# An Antibody Fv Against a Bacterial Exonuclease Domain: Reading an Interface Swap by Swap

## The starting design

The target is an exonuclease domain-containing protein from Flavobacteriales. The binder is an antibody Fv, one heavy and one light variable domain, with residues numbered sequentially along each chain.

Target sequence: MVKEIKMYAIIDTETSGGKYNEEKIIEIAIIIYDGKNIIDTFTTLIKPNVKVDYFVQKLTGIKNSDLVDKKTFKDYAELISNLITNKIIVGHNVEYDYRILKNELESCNIKFSSETICTIKMSKEKYNDLKYYNLNYLCNYFNIKLKNHHRAYDDAFATLELFKILNK

Starting binder, heavy and light: VH: QVQLQQPGAELVKPGASVKLSCKASGYTLTFHPMNWVKQRPGQGLEWIGNIFAYFDEINYNERFKSKATLTVDTSSSTAYMQLSSLTSDDSAVYYCARGSASGTDLNYWGQGTLVTVSA VL: EIVMTQAAPSVPVTPGESVSISCRSSKSLLDSNGNNYLYWFLQRPGQSPQLLIYRSSRLASGVPDRFSGSGSGTAFTLRISRVEAEDVGVYYCLQALEVPLTFGAGTKLELK

The predicted pose of the binder on its target:
């Protein structure tokens, strides 16, 4: 019997903001991790076809003008589906990103379901006495360099480094 | 896992054309760009172009736009580069290399095909 | 077209020494997101190029941590600590900020 290799998709998204379940992805990062090595990466800006909330623009540095000429989520949907199918979805507060990603895929007639792992929950379980569990605090605590916080790839890469530490 | 298989050598006559193959395995060719790189004997690396089947996008280095034609056959998981009107300047090793799904990295390389243009 | 310059065509080294290889670009490789689209490759004799460093400073999977990359904008450095015999070959930098992708001319690492 051949041993199955568990594969992880570490994801982070930036969204348009707005009402619950009306969020649209404006930036996505996906890191495919086989438990030892990064075997693929994907990151892009995405045109959301809605207006990005002003607060989100300030927080992320991604302005509506940066997105005018970008491809839509529908343009990437099959590529993204191919990357994340049969992967365990890992994220920092993964329930947020999973919900929005699932909604975006389903709007393109792609049904998606996967097991998820939340690095916030992992951190609370293993280090239950910390003051905060946001990504920036945990990166400082574990001496993980977090470049350009609130940009999808940098946050996803930091989440992967945190995930590695928590699995020790 | 990911492998790019290229024929080892091609011997061709001046003025002819040759179609070089790059057979991909361990992933779906459609979802990653395929790059082609030239290296003359004892010389450096020169990017020829890439093709991203998912988007129907092809980019050529201007220096190769009239020399090289990039195609893919997703059903056979094979990328192709045709070199036309061969001269001795075309004698080189030609690599295929896969980009990441973002299209910017060259993280997997074929072993290269040595093309020799000889009368 | 972005010109990539590796000023040293070769660098002699004794095993166990540390060495640095430089690369400069004619245009900043820093994008609006703070990423440098600079890549380092090693081509060992008779082999295909191997990716060592991506985005100027990130170590590729399976590459020993004695390799590291640094720099930003137009000036970049690859550092190899405790050089081993298997590190012999030609090192190329590549920019992937814009088409056409362009390589430096290469720096050959030679054992003394």
């Amino acid at each position: 019997m051949v041993k199955e290799i568990k594969m992880y998709a570490i994801i982070d998204t930036e969204t348009s903001g707005g009402k619950y379940n009306e969020e649209k992805i404006i930036e996505i990062a996906i890191i495919i991790y086989d438990g030892k090595n990064i075997i693929d990466t994907f990151t892009t800006l995405i045109k959301p076809n809605v207006k990005v909330d002003y607060f989100v623009q300030k927080l992320t540095g991604i302005k509506n003008s940066d997105l005018v000429d970008k491809k839509t989520f529908k343009d990437y949907a099959e590529l993204i589906s191919n990357l994340i199918t049969n992967k365990i979805i890992v994220g920092h507060n993964v329930e947020y990103d999973y919900r929005i990603l699932k909604n975006e895929l389903e709007s393109c007639n792609i049904k998606f379901s996967s097991e998820t792992i939340c690095t916030i929950k992992m951190s609370k379980e293993k280090y239950n006495d910390l003051k905060y569990y946001n990504l920036n605090y945990l990166c400082n605590y574990f001496n993980i360099k977090l470049k350009n916080h609130h940009r999808a790839y940098d946050d996803a890469f930091a989440t992967l480094e945190l995930f590695k530490i928590l699995n020790k | 896992q990911v492998q790019l298989q290229q024929p080892g050598a091609e011997l061709v006559k001046p003025g002819a054309s040759v179609k070089l193959s790059c057979k991909a395995s361990g992933y779906t060719l459609t979802f990653h760009p395929m790059n082609w790189v030239k290296q003359r004997p004892g010389q450096g690396l020169e990017w020829i172009g890439n093709i991203f089947a998912y988007f129907d996008e092809i980019n050529y280095n201007e220096r190769f736009k009239s020399k090289a034609t990039l195609t893919v056959d997703t059903s056979s998981s094979t990328a192709y580069m045709q070199l036309s009107s061969l001269t001795s300047d075309d004698s080189a090793v030609y690599y295929c290399a896969r980009g990441s799904a973002s299209g910017t990295d060259l993280n997997y390389w074929g072993q290269g095909t040595l093309v020799t243009v000889s009368a | 077209e972005i010109v990539m310059t590796q000023a040293a065509p070769s660098v002699p080294v004794t095993p166990g020494e540390s060495v640095s290889i430089s690369c400069r670009s004619s245009k900043s490789l820093l994008d609006s997101n703070g990423n440098n689209y600079l890549y380092w490759f090693l081509q060992r004799p008779g082999q295909s190029p191997q990716l060592l460093i991506y985005r100027s400073s990130r170590l590729a999977s399976g590459v020993p941590d004695r390799f590291s990359g640094s720099g930003s904008g137009t000036a970049f450095t690859l550092r190899i600590s405790r050089v081993e015999a298997e590190d012999v070959g030609v090192y190329y930098c590549l920019q992937a900020l814009e088409v056409p992708l362009t390589f430096g001319a290469g720096t050959k690492l030679e054992l003394k």

Every structure and every binding effect described here is a computed estimate, and only experiments could confirm it.

In the modelled complex, the heavy chain covers a target helix (Asp75 to Asn82), the neighboring Lys71, and a strand around Asp40 to Thr43. From CDR-H1, heavy Phe31 packs against target Glu78, Leu79 and Asn82, while heavy His32 hydrogen-bonds to target Asp40. From CDR-H2, heavy Phe52 lies on target Leu79, heavy Tyr54 hydrogen-bonds to the backbone of target Asp75 and Glu78, heavy Phe55 rests on target Lys71 and Tyr76, and heavy Glu57 forms a salt bridge with Lys71. In CDR-H3, heavy Ala101 and Ser102 pair with the strand.

The light chain holds a second patch. Light Asn33 (CDR-L1) contacts target Arg151. In CDR-L2, light Arg58 forms a salt bridge with target Asp154 and packs against Tyr153 and Phe157, and light Ser61 meets target Asn37 and Ile38.

This design is the first template. Each mutant is compared with the template of the moment and replaces it only if predicted to bind better.

## 1. Heavy Phe55 to Pro, heavy Ser102 to Gly

Under Phe55 to Pro and Ser102 to Gly, both in the heavy chain, binding to the target is predicted to be far worse. The template stands. In it, Phe55 covers target Lys71 and Tyr76, and Ser102 bonds to the strand at Thr41 and Thr43. The mutant's placement is too uncertain to compare contacts. Losing the broad aromatic ring at 55 probably hurts, but the two swaps are not separated.

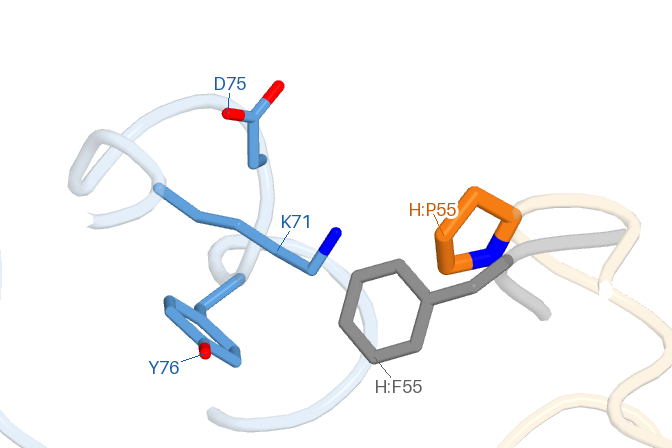
Heavy Phe55 to Pro, laid onto the earlier design's pose, near target Lys71, Asp75 and Tyr76; the old side chain is gray, the new one orange and the target's residues blue. Each close-up shows one of several predicted models, with close polar atoms joined by dashes; only those that persist from model to model count as bonds in the text.

## 2. Heavy Tyr108 to Ala, light Gly34 to Leu

Computationally, the binder carrying heavy Tyr108 to Ala and light Gly34 to Leu binds comparably to the template, which is kept. Heavy Tyr108 (CDR-H3) only grazes target Ile39, and alanine loses even that. Light Gly34 (CDR-L1) lies close to target Asn148; leucine packs against both Asn148 and Arg151, and light Ser32 gains a backbone hydrogen bond to Arg151. The added light-chain contact brings no predicted benefit, perhaps because a greasy side chain gains little beside polar and charged neighbors.

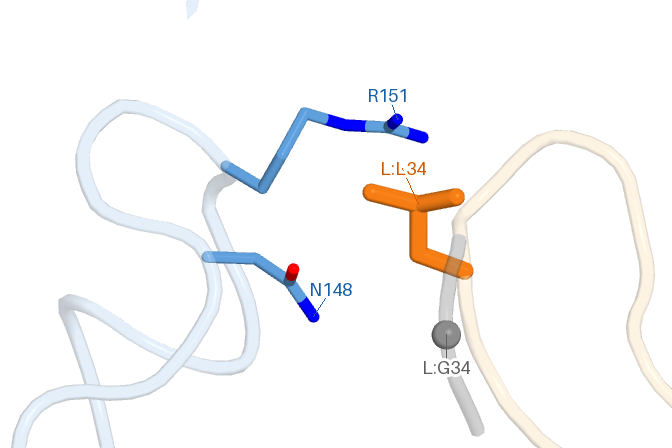
Light Gly34 to Leu, beside target Asn148 and Arg151.

## 3. Heavy Phe52 to Tyr, heavy Phe55 to Ile

Binding after heavy Phe52 to Tyr and heavy Phe55 to Ile is predicted to be much weaker, so the template stays. Tyr52 still packs against target Leu79. Ile55 keeps its contact with target Lys71 but loses Tyr76, and the salt bridge between heavy Glu57 and Lys71 disappears. The likeliest reason is that isoleucine, though greasy, lacks the flat aromatic surface of phenylalanine. The part played by Tyr52 remains open.

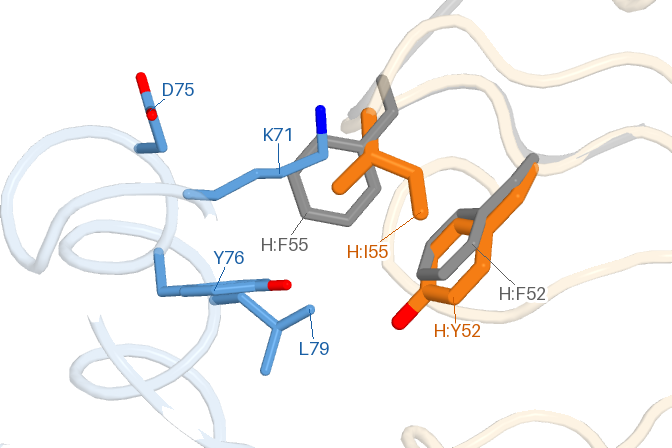
Heavy Phe55 to Ile and Phe52 to Tyr, with target Lys71, Asp75, Tyr76 and Leu79.

## 4. Heavy Phe55 to Arg, heavy Ser102 to Lys

It is through Phe55 to Arg and Ser102 to Lys, both in the heavy chain, that the binder is modified, and its predicted affinity for the target falls sharply. The template is unchanged. Again the mutant has no reliable placement, so its new contacts cannot be read. One plausible cause is charge: arginine at 55 would put a positive group where the template's phenylalanine meets target Lys71, also positive. Lys102 may contribute too.

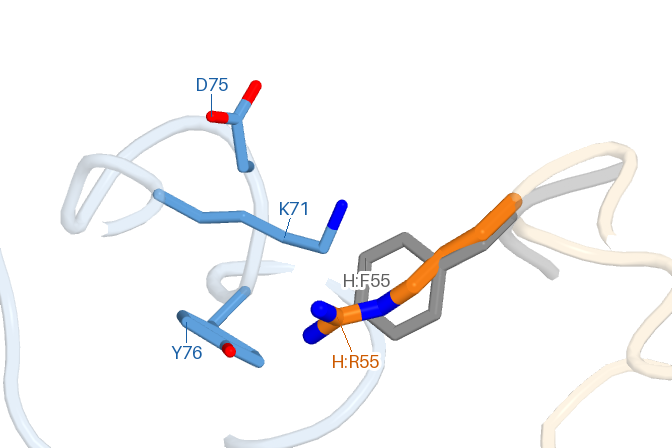
Heavy Phe55 to Arg, laid onto the earlier design's pose, near target Lys71, Asp75 and Tyr76.

## 5. Heavy Tyr54 to Phe, heavy Arg98 to Ser

Under heavy Tyr54 to Phe and heavy Arg98 to Ser, binding to the target is predicted to be worse, and the template remains. Tyr54 (CDR-H2) hydrogen-bonds to the backbone of target Asp75 and Glu78. Phenylalanine has no hydroxyl, so those bonds go; it still packs against Glu78 and Leu79, but not Asp75. Arg98 (CDR-H3) makes only slight contact with target Ile39 and Asp40, and Ser98 makes none. Small gains elsewhere, including heavy Phe55 against Asp75, do not offset the change. The lost hydroxyl is the likelier cause, though the pair was tried together.

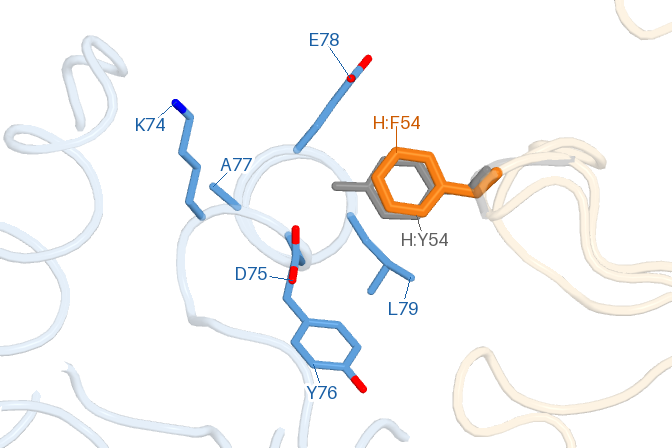
Heavy Tyr54 to Phe, over target Lys74, Asp75, Tyr76, Ala77, Glu78 and Leu79.

## 6. Heavy Ser100 to Asn, light Asn33 to Thr, light Asn35 to Gln

Computationally, the binder carrying heavy Ser100 to Asn, light Asn33 to Thr and light Asn35 to Gln binds favorably compared with the template. All three swaps are carried forward. Heavy Ser100 (CDR-H3) only brushes target Asp40 and Thr41, whereas Asn100 hydrogen-bonds to Thr41 and packs against it. In CDR-L1, Thr33 keeps a hydrogen bond to target Arg151, adds one from its backbone, and reaches Leu45. Light Asn35 has no steady contact; glutamine, one carbon longer, hydrogen-bonds to target Asp154, probably thanks to that reach. Which swap matters most is not resolved.

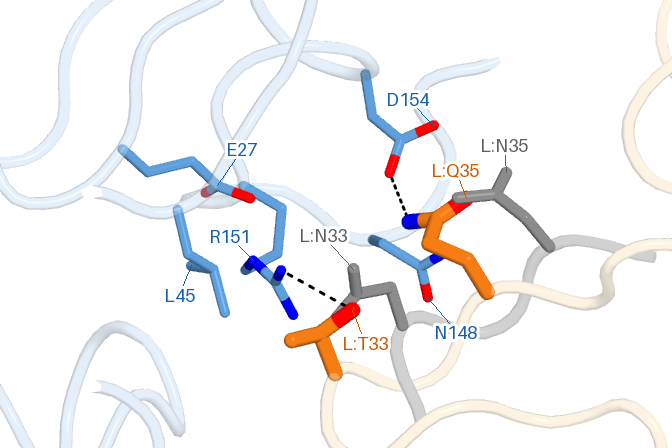
Light Asn33 to Thr and Asn35 to Gln, near target Glu27, Leu45, Asn148, Arg151 and Asp154.

## 7. Heavy Leu29 to Ile, heavy Thr30 to Lys

Binding after heavy Leu29 to Ile and heavy Thr30 to Lys is predicted to be stronger, and this mutant becomes the template. Both positions lie in CDR-H1 and neither touches the target beforehand. Ile29 still does not. Lys30 forms a salt bridge with target Glu78, a natural match of opposite charges and the likely source of the gain, although the swaps were not tested apart. Some contacts shift elsewhere: light Gln35 now packs against target Tyr153, while heavy Tyr54 loses a bond to the backbone of Leu79.

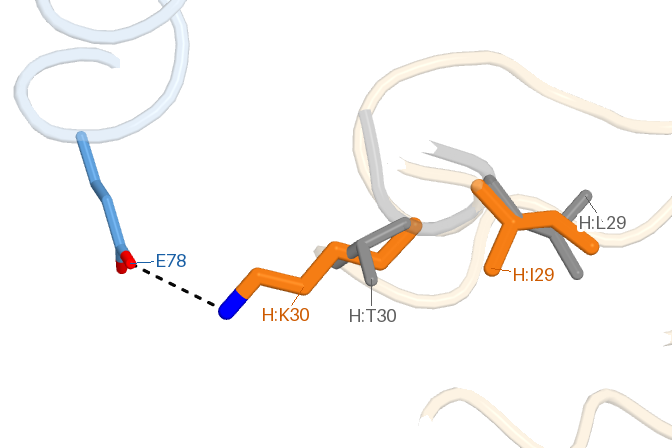
Heavy Thr30 to Lys and Leu29 to Ile, facing target Glu78.

## 8. Heavy Asn107 to Lys, light Ser32 to Asp

It is through heavy Asn107 to Lys and light Ser32 to Asp that the binder is modified, and its predicted affinity for the target holds steady. The template is retained. Heavy Asn107 (CDR-H3) has no steady contact, and Lys107 merely skims target Ile38. Light Ser32 (CDR-L1) sits lightly against target Arg151. Aspartate might be expected to pair with that positive charge, yet the model shows only a hydrogen bond from its backbone, which may be why nothing is gained.

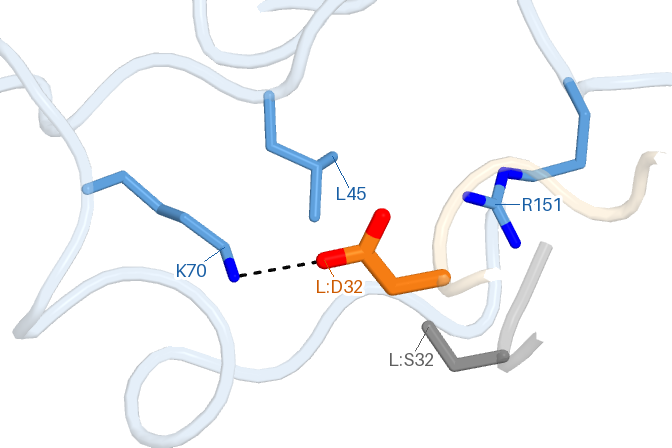
Light Ser32 to Asp, near target Leu45, Lys70 and Arg151.

## 9. Heavy His32 to Tyr, light Ala96 to Gly

Under heavy His32 to Tyr and light Ala96 to Gly, binding to the target is predicted to be essentially unaffected, so the template stays. His32 hydrogen-bonds to target Asp40 and packs against it; Tyr32 does the same, being another ring that can hydrogen-bond. Light Ala96 (CDR-L3) touches nothing on the target, and neither does Gly96. Light Ser32 gains a backbone bond to Arg151, while light Arg55 loses its packing on Tyr153.

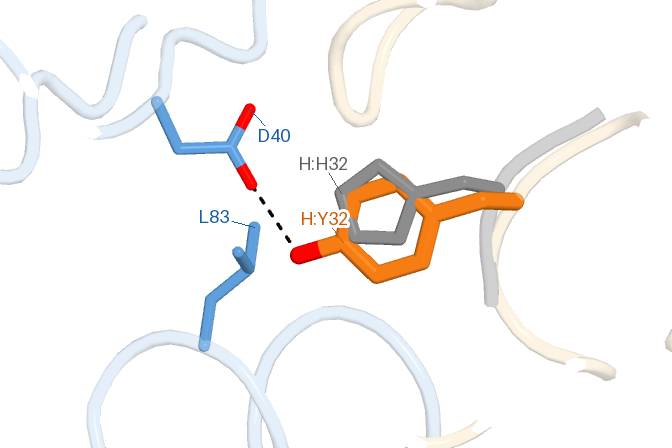
Heavy His32 to Tyr, beside target Asp40 and Leu83.

## 10. Heavy His32 to Arg, light Gly34 to Glu

Computationally, the binder carrying heavy His32 to Arg and light Gly34 to Glu binds comparably to the template, which is not replaced. Arg32 exchanges histidine's hydrogen bond and packing for a salt bridge with target Asp40. Light Glu34 packs against target Asn148, which glycine only grazes. Heavy Asn100 loses its packing on Thr41. The new charge pair at 32 may simply substitute for what histidine already provides.

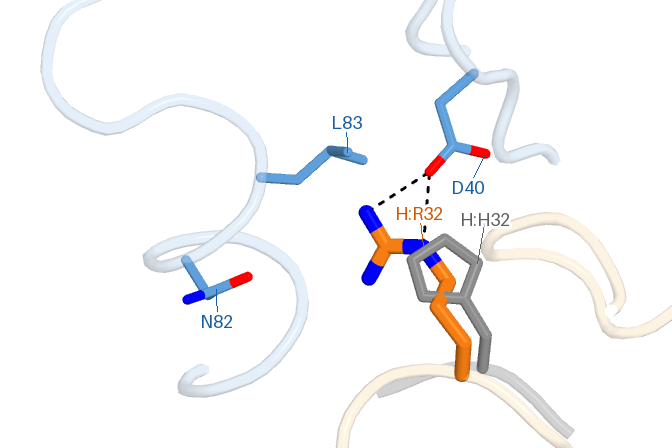
Heavy His32 to Arg, near target Asp40, Asn82 and Leu83.

## 11. Heavy Phe55 to Val, light Ser32 to Phe

Binding after heavy Phe55 to Val and light Ser32 to Phe is predicted to be much weaker; the template holds. In the current template, heavy Phe55 packs against target Lys71, Asp75 and Tyr76. Valine keeps only Lys71, as expected of a much smaller side chain without a ring. Light Phe32 does gain packing on target Leu45 and Arg151, but this does not rescue the mutant, and its own effect is unknown.

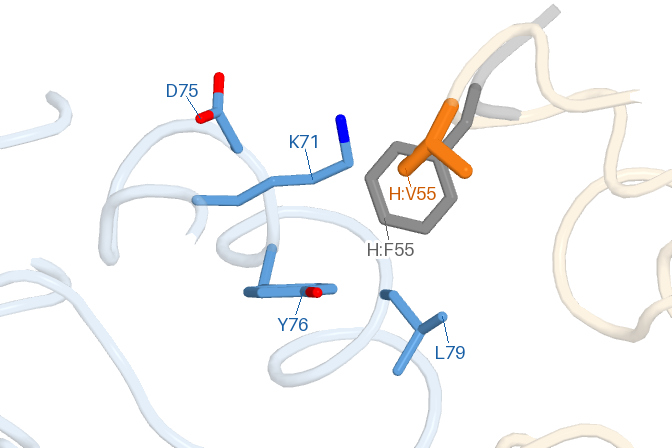
Heavy Phe55 to Val, with target Lys71, Asp75, Tyr76 and Leu79.

## 12. Heavy His32 to Tyr, heavy Asn107 to Lys, light Leu59 to Arg

It is through heavy His32 to Tyr, heavy Asn107 to Lys and light Leu59 to Arg that the binder is modified, and its predicted affinity for the target holds steady. The template is kept. Tyr32 again preserves the hydrogen bond and packing at target Asp40, and Lys107 again only skims Ile38. Light position 59 (CDR-L2) touches nothing before or after, so its new charge has no visible partner. Light Thr33 loses its packing on Arg151.

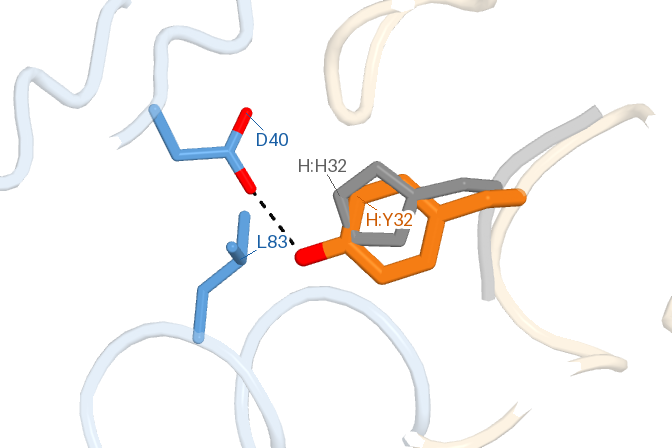
Heavy His32 to Tyr, in the triple mutant, beside target Asp40 and Leu83.

## 13. Heavy Phe52 to Tyr, heavy Ala101 to Gly

Under heavy Phe52 to Tyr and heavy Ala101 to Gly, binding to the target is predicted to be worse, and the template stays. Gly101 keeps the backbone hydrogen bonds to target Asp40 and Thr41 but, having no side chain, loses the packing on Phe42 and Leu83. Tyr52 makes weaker contact with target Leu79 than Phe52 does. Either loss could contribute.

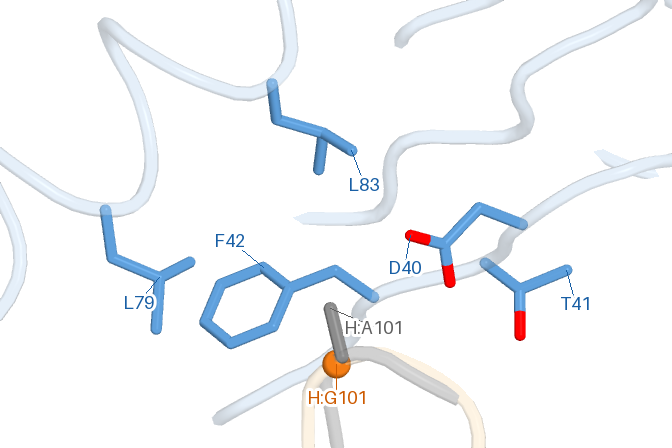
Heavy Ala101 to Gly, against target Asp40, Thr41, Phe42, Leu79 and Leu83.

## 14. Heavy Ser102 to Gly, light Tyr37 to Ala

Computationally, the binder carrying heavy Ser102 to Gly and light Tyr37 to Ala binds favorably compared with the template. Both swaps are carried forward. Ser102 gives up a hydrogen bond to the backbone of target Thr43, and Gly102 only brushes Leu79. Light Tyr37 (CDR-L1) has no steady contact, nor does Ala37. Elsewhere, heavy Tyr54 regains its bond to the backbone of Leu79 and heavy Asn100 bonds to the backbone of Thr41, while heavy Phe52 and light Thr33 lose packing. These mixed changes do not clearly explain the gain.

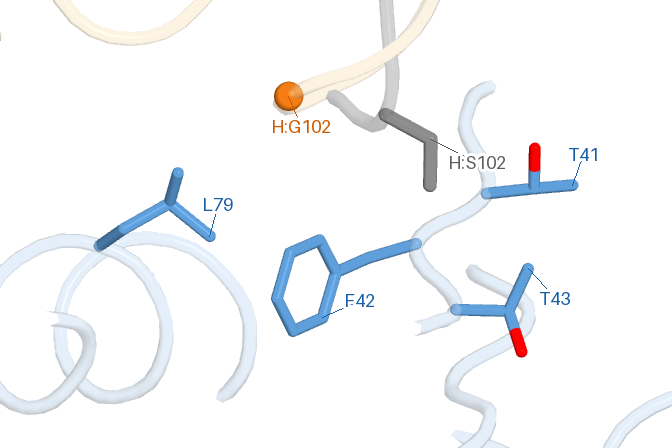
Heavy Ser102 to Gly, near target Thr41, Phe42, Thr43 and Leu79.

## 15. Heavy Phe31 to Leu, heavy Phe52 to Tyr

Binding after heavy Phe31 to Leu and heavy Phe52 to Tyr is predicted to be weaker, so the template remains. Phe31 packs against target Glu78, Leu79 and Asn82; leucine, smaller and without a ring, loses Glu78. Position 52 has only slight contact with Leu79 either way. Heavy Tyr54 and Phe55 both lose their packing on Asp75. The smaller side chain at 31 is a reasonable suspect, not an isolated one.

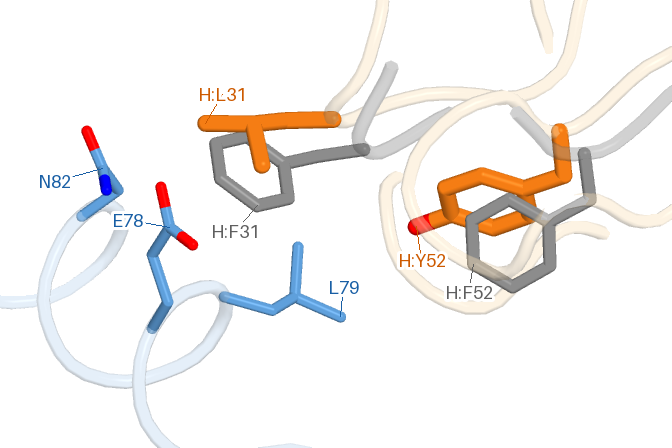
Heavy Phe31 to Leu and Phe52 to Tyr, over target Glu78, Leu79 and Asn82.

## 16. Heavy Tyr54 to Phe, heavy Ala101 to Val, light Arg58 to Lys

It is through heavy Tyr54 to Phe, heavy Ala101 to Val and light Arg58 to Lys that the binder is modified, and its predicted affinity for the target falls. The template stays. Phe54, lacking the hydroxyl, loses the hydrogen bonds to the backbone of target Asp75, Glu78 and Leu79, a likely contributor. Val101 packs more widely but loses its backbone pairing with Thr41. Light Lys58 still packs against Tyr153 and Phe157, yet the salt bridge with Asp154 is gone. The three effects cannot be separated.

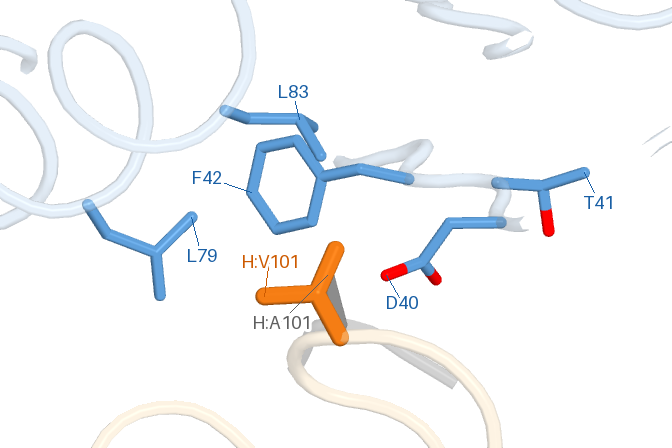
Heavy Ala101 to Val, against target Asp40, Thr41, Phe42, Leu79 and Leu83.

## 17. Heavy Phe55 to Tyr, light Ser61 to Lys

Under heavy Phe55 to Tyr and light Ser61 to Lys, binding to the target is predicted to be worse, and the template is kept. Tyr55 retains target Lys71 and Tyr76 but loses Asp75. Light Lys61 still packs against target Asn37 but no longer hydrogen-bonds to the backbone of Ile38, plausibly because lysine lacks serine's small hydroxyl group. Heavy Tyr54 and Asn100 also each lose a backbone-directed bond.

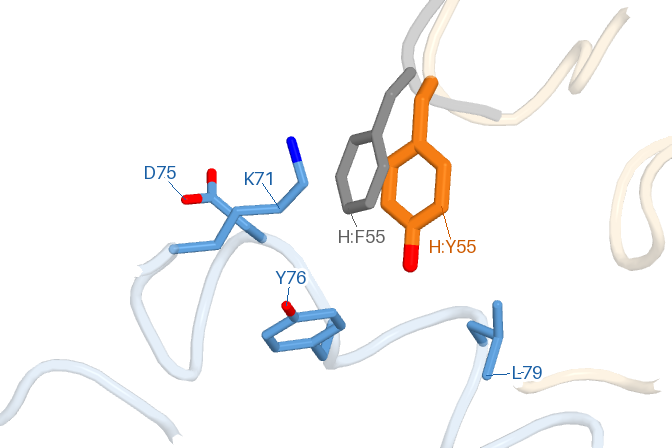
Heavy Phe55 to Tyr, with target Lys71, Asp75, Tyr76 and Leu79.

## The final design

The best design is the template set by the fourteenth mutant. It differs from the start by heavy Leu29 to Ile, Thr30 to Lys, Ser100 to Asn and Ser102 to Gly, and by light Asn33 to Thr, Asn35 to Gln and Tyr37 to Ala. It is predicted to bind far better than the starting design.

Final binder, heavy and light: VH: QVQLQQPGAELVKPGASVKLSCKASGYTIKFHPMNWVKQRPGQGLEWIGNIFAYFDEINYNERFKSKATLTVDTSSSTAYMQLSSLTSDDSAVYYCARGNAGGTDLNYWGQGTLVTVSA VL: EIVMTQAAPSVPVTPGESVSISCRSSKSLLDSTGQNALYWFLQRPGQSPQLLIYRSSRLASGVPDRFSGSGSGTAFTLRISRVEAEDVGVYYCLQALEVPLTFGAGTKLELK

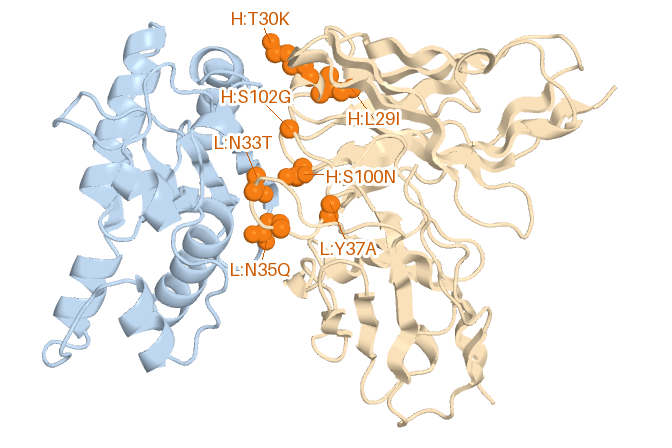
The whole final complex, target pale blue and binder pale orange, with the side chains that differ from the start shown as orange spheres.

## What this target wants from a binder

The predictions favor a heavy chain that lays aromatic side chains along the target's helix. Heavy 55 is the most consistent position: proline, isoleucine, arginine and valine all accompany large predicted losses, and even tyrosine accompanies a plain one. Phenylalanine is the choice to keep, though every test included another swap. Heavy 54 favors tyrosine, whose hydroxyl reaches the helix backbone; both phenylalanine mutants fare worse. Phenylalanine also looks preferable at heavy 31 and 52, on less certain evidence.

Charge helps where it finds an opposite partner. Lysine at heavy 30 meets target Glu78 in an improved mutant, and heavy Glu57 and light Arg58 pair with target Lys71 and Asp154. Lysine at light 58 loses that pairing in the model. At the strand, a small side chain suits heavy 101: alanine outlasts both glycine and valine, always in company. Asparagine at heavy 100 and glycine at heavy 102 belong to improved designs, although glycine at 102 also appears in a failed pair with Pro55. Heavy 32 is tolerant, with histidine, tyrosine and arginine all satisfying target Asp40.

On the light chain, the predictions favor glutamine at 35, near target Asp154, and serine at 61, near Ile38, again without isolated proof. Light 34 and heavy 107 accept changes with little effect. What to avoid is clearer: shrinking or charging heavy 55, removing the hydroxyl at heavy 54, and counting on extra contacts alone to improve binding.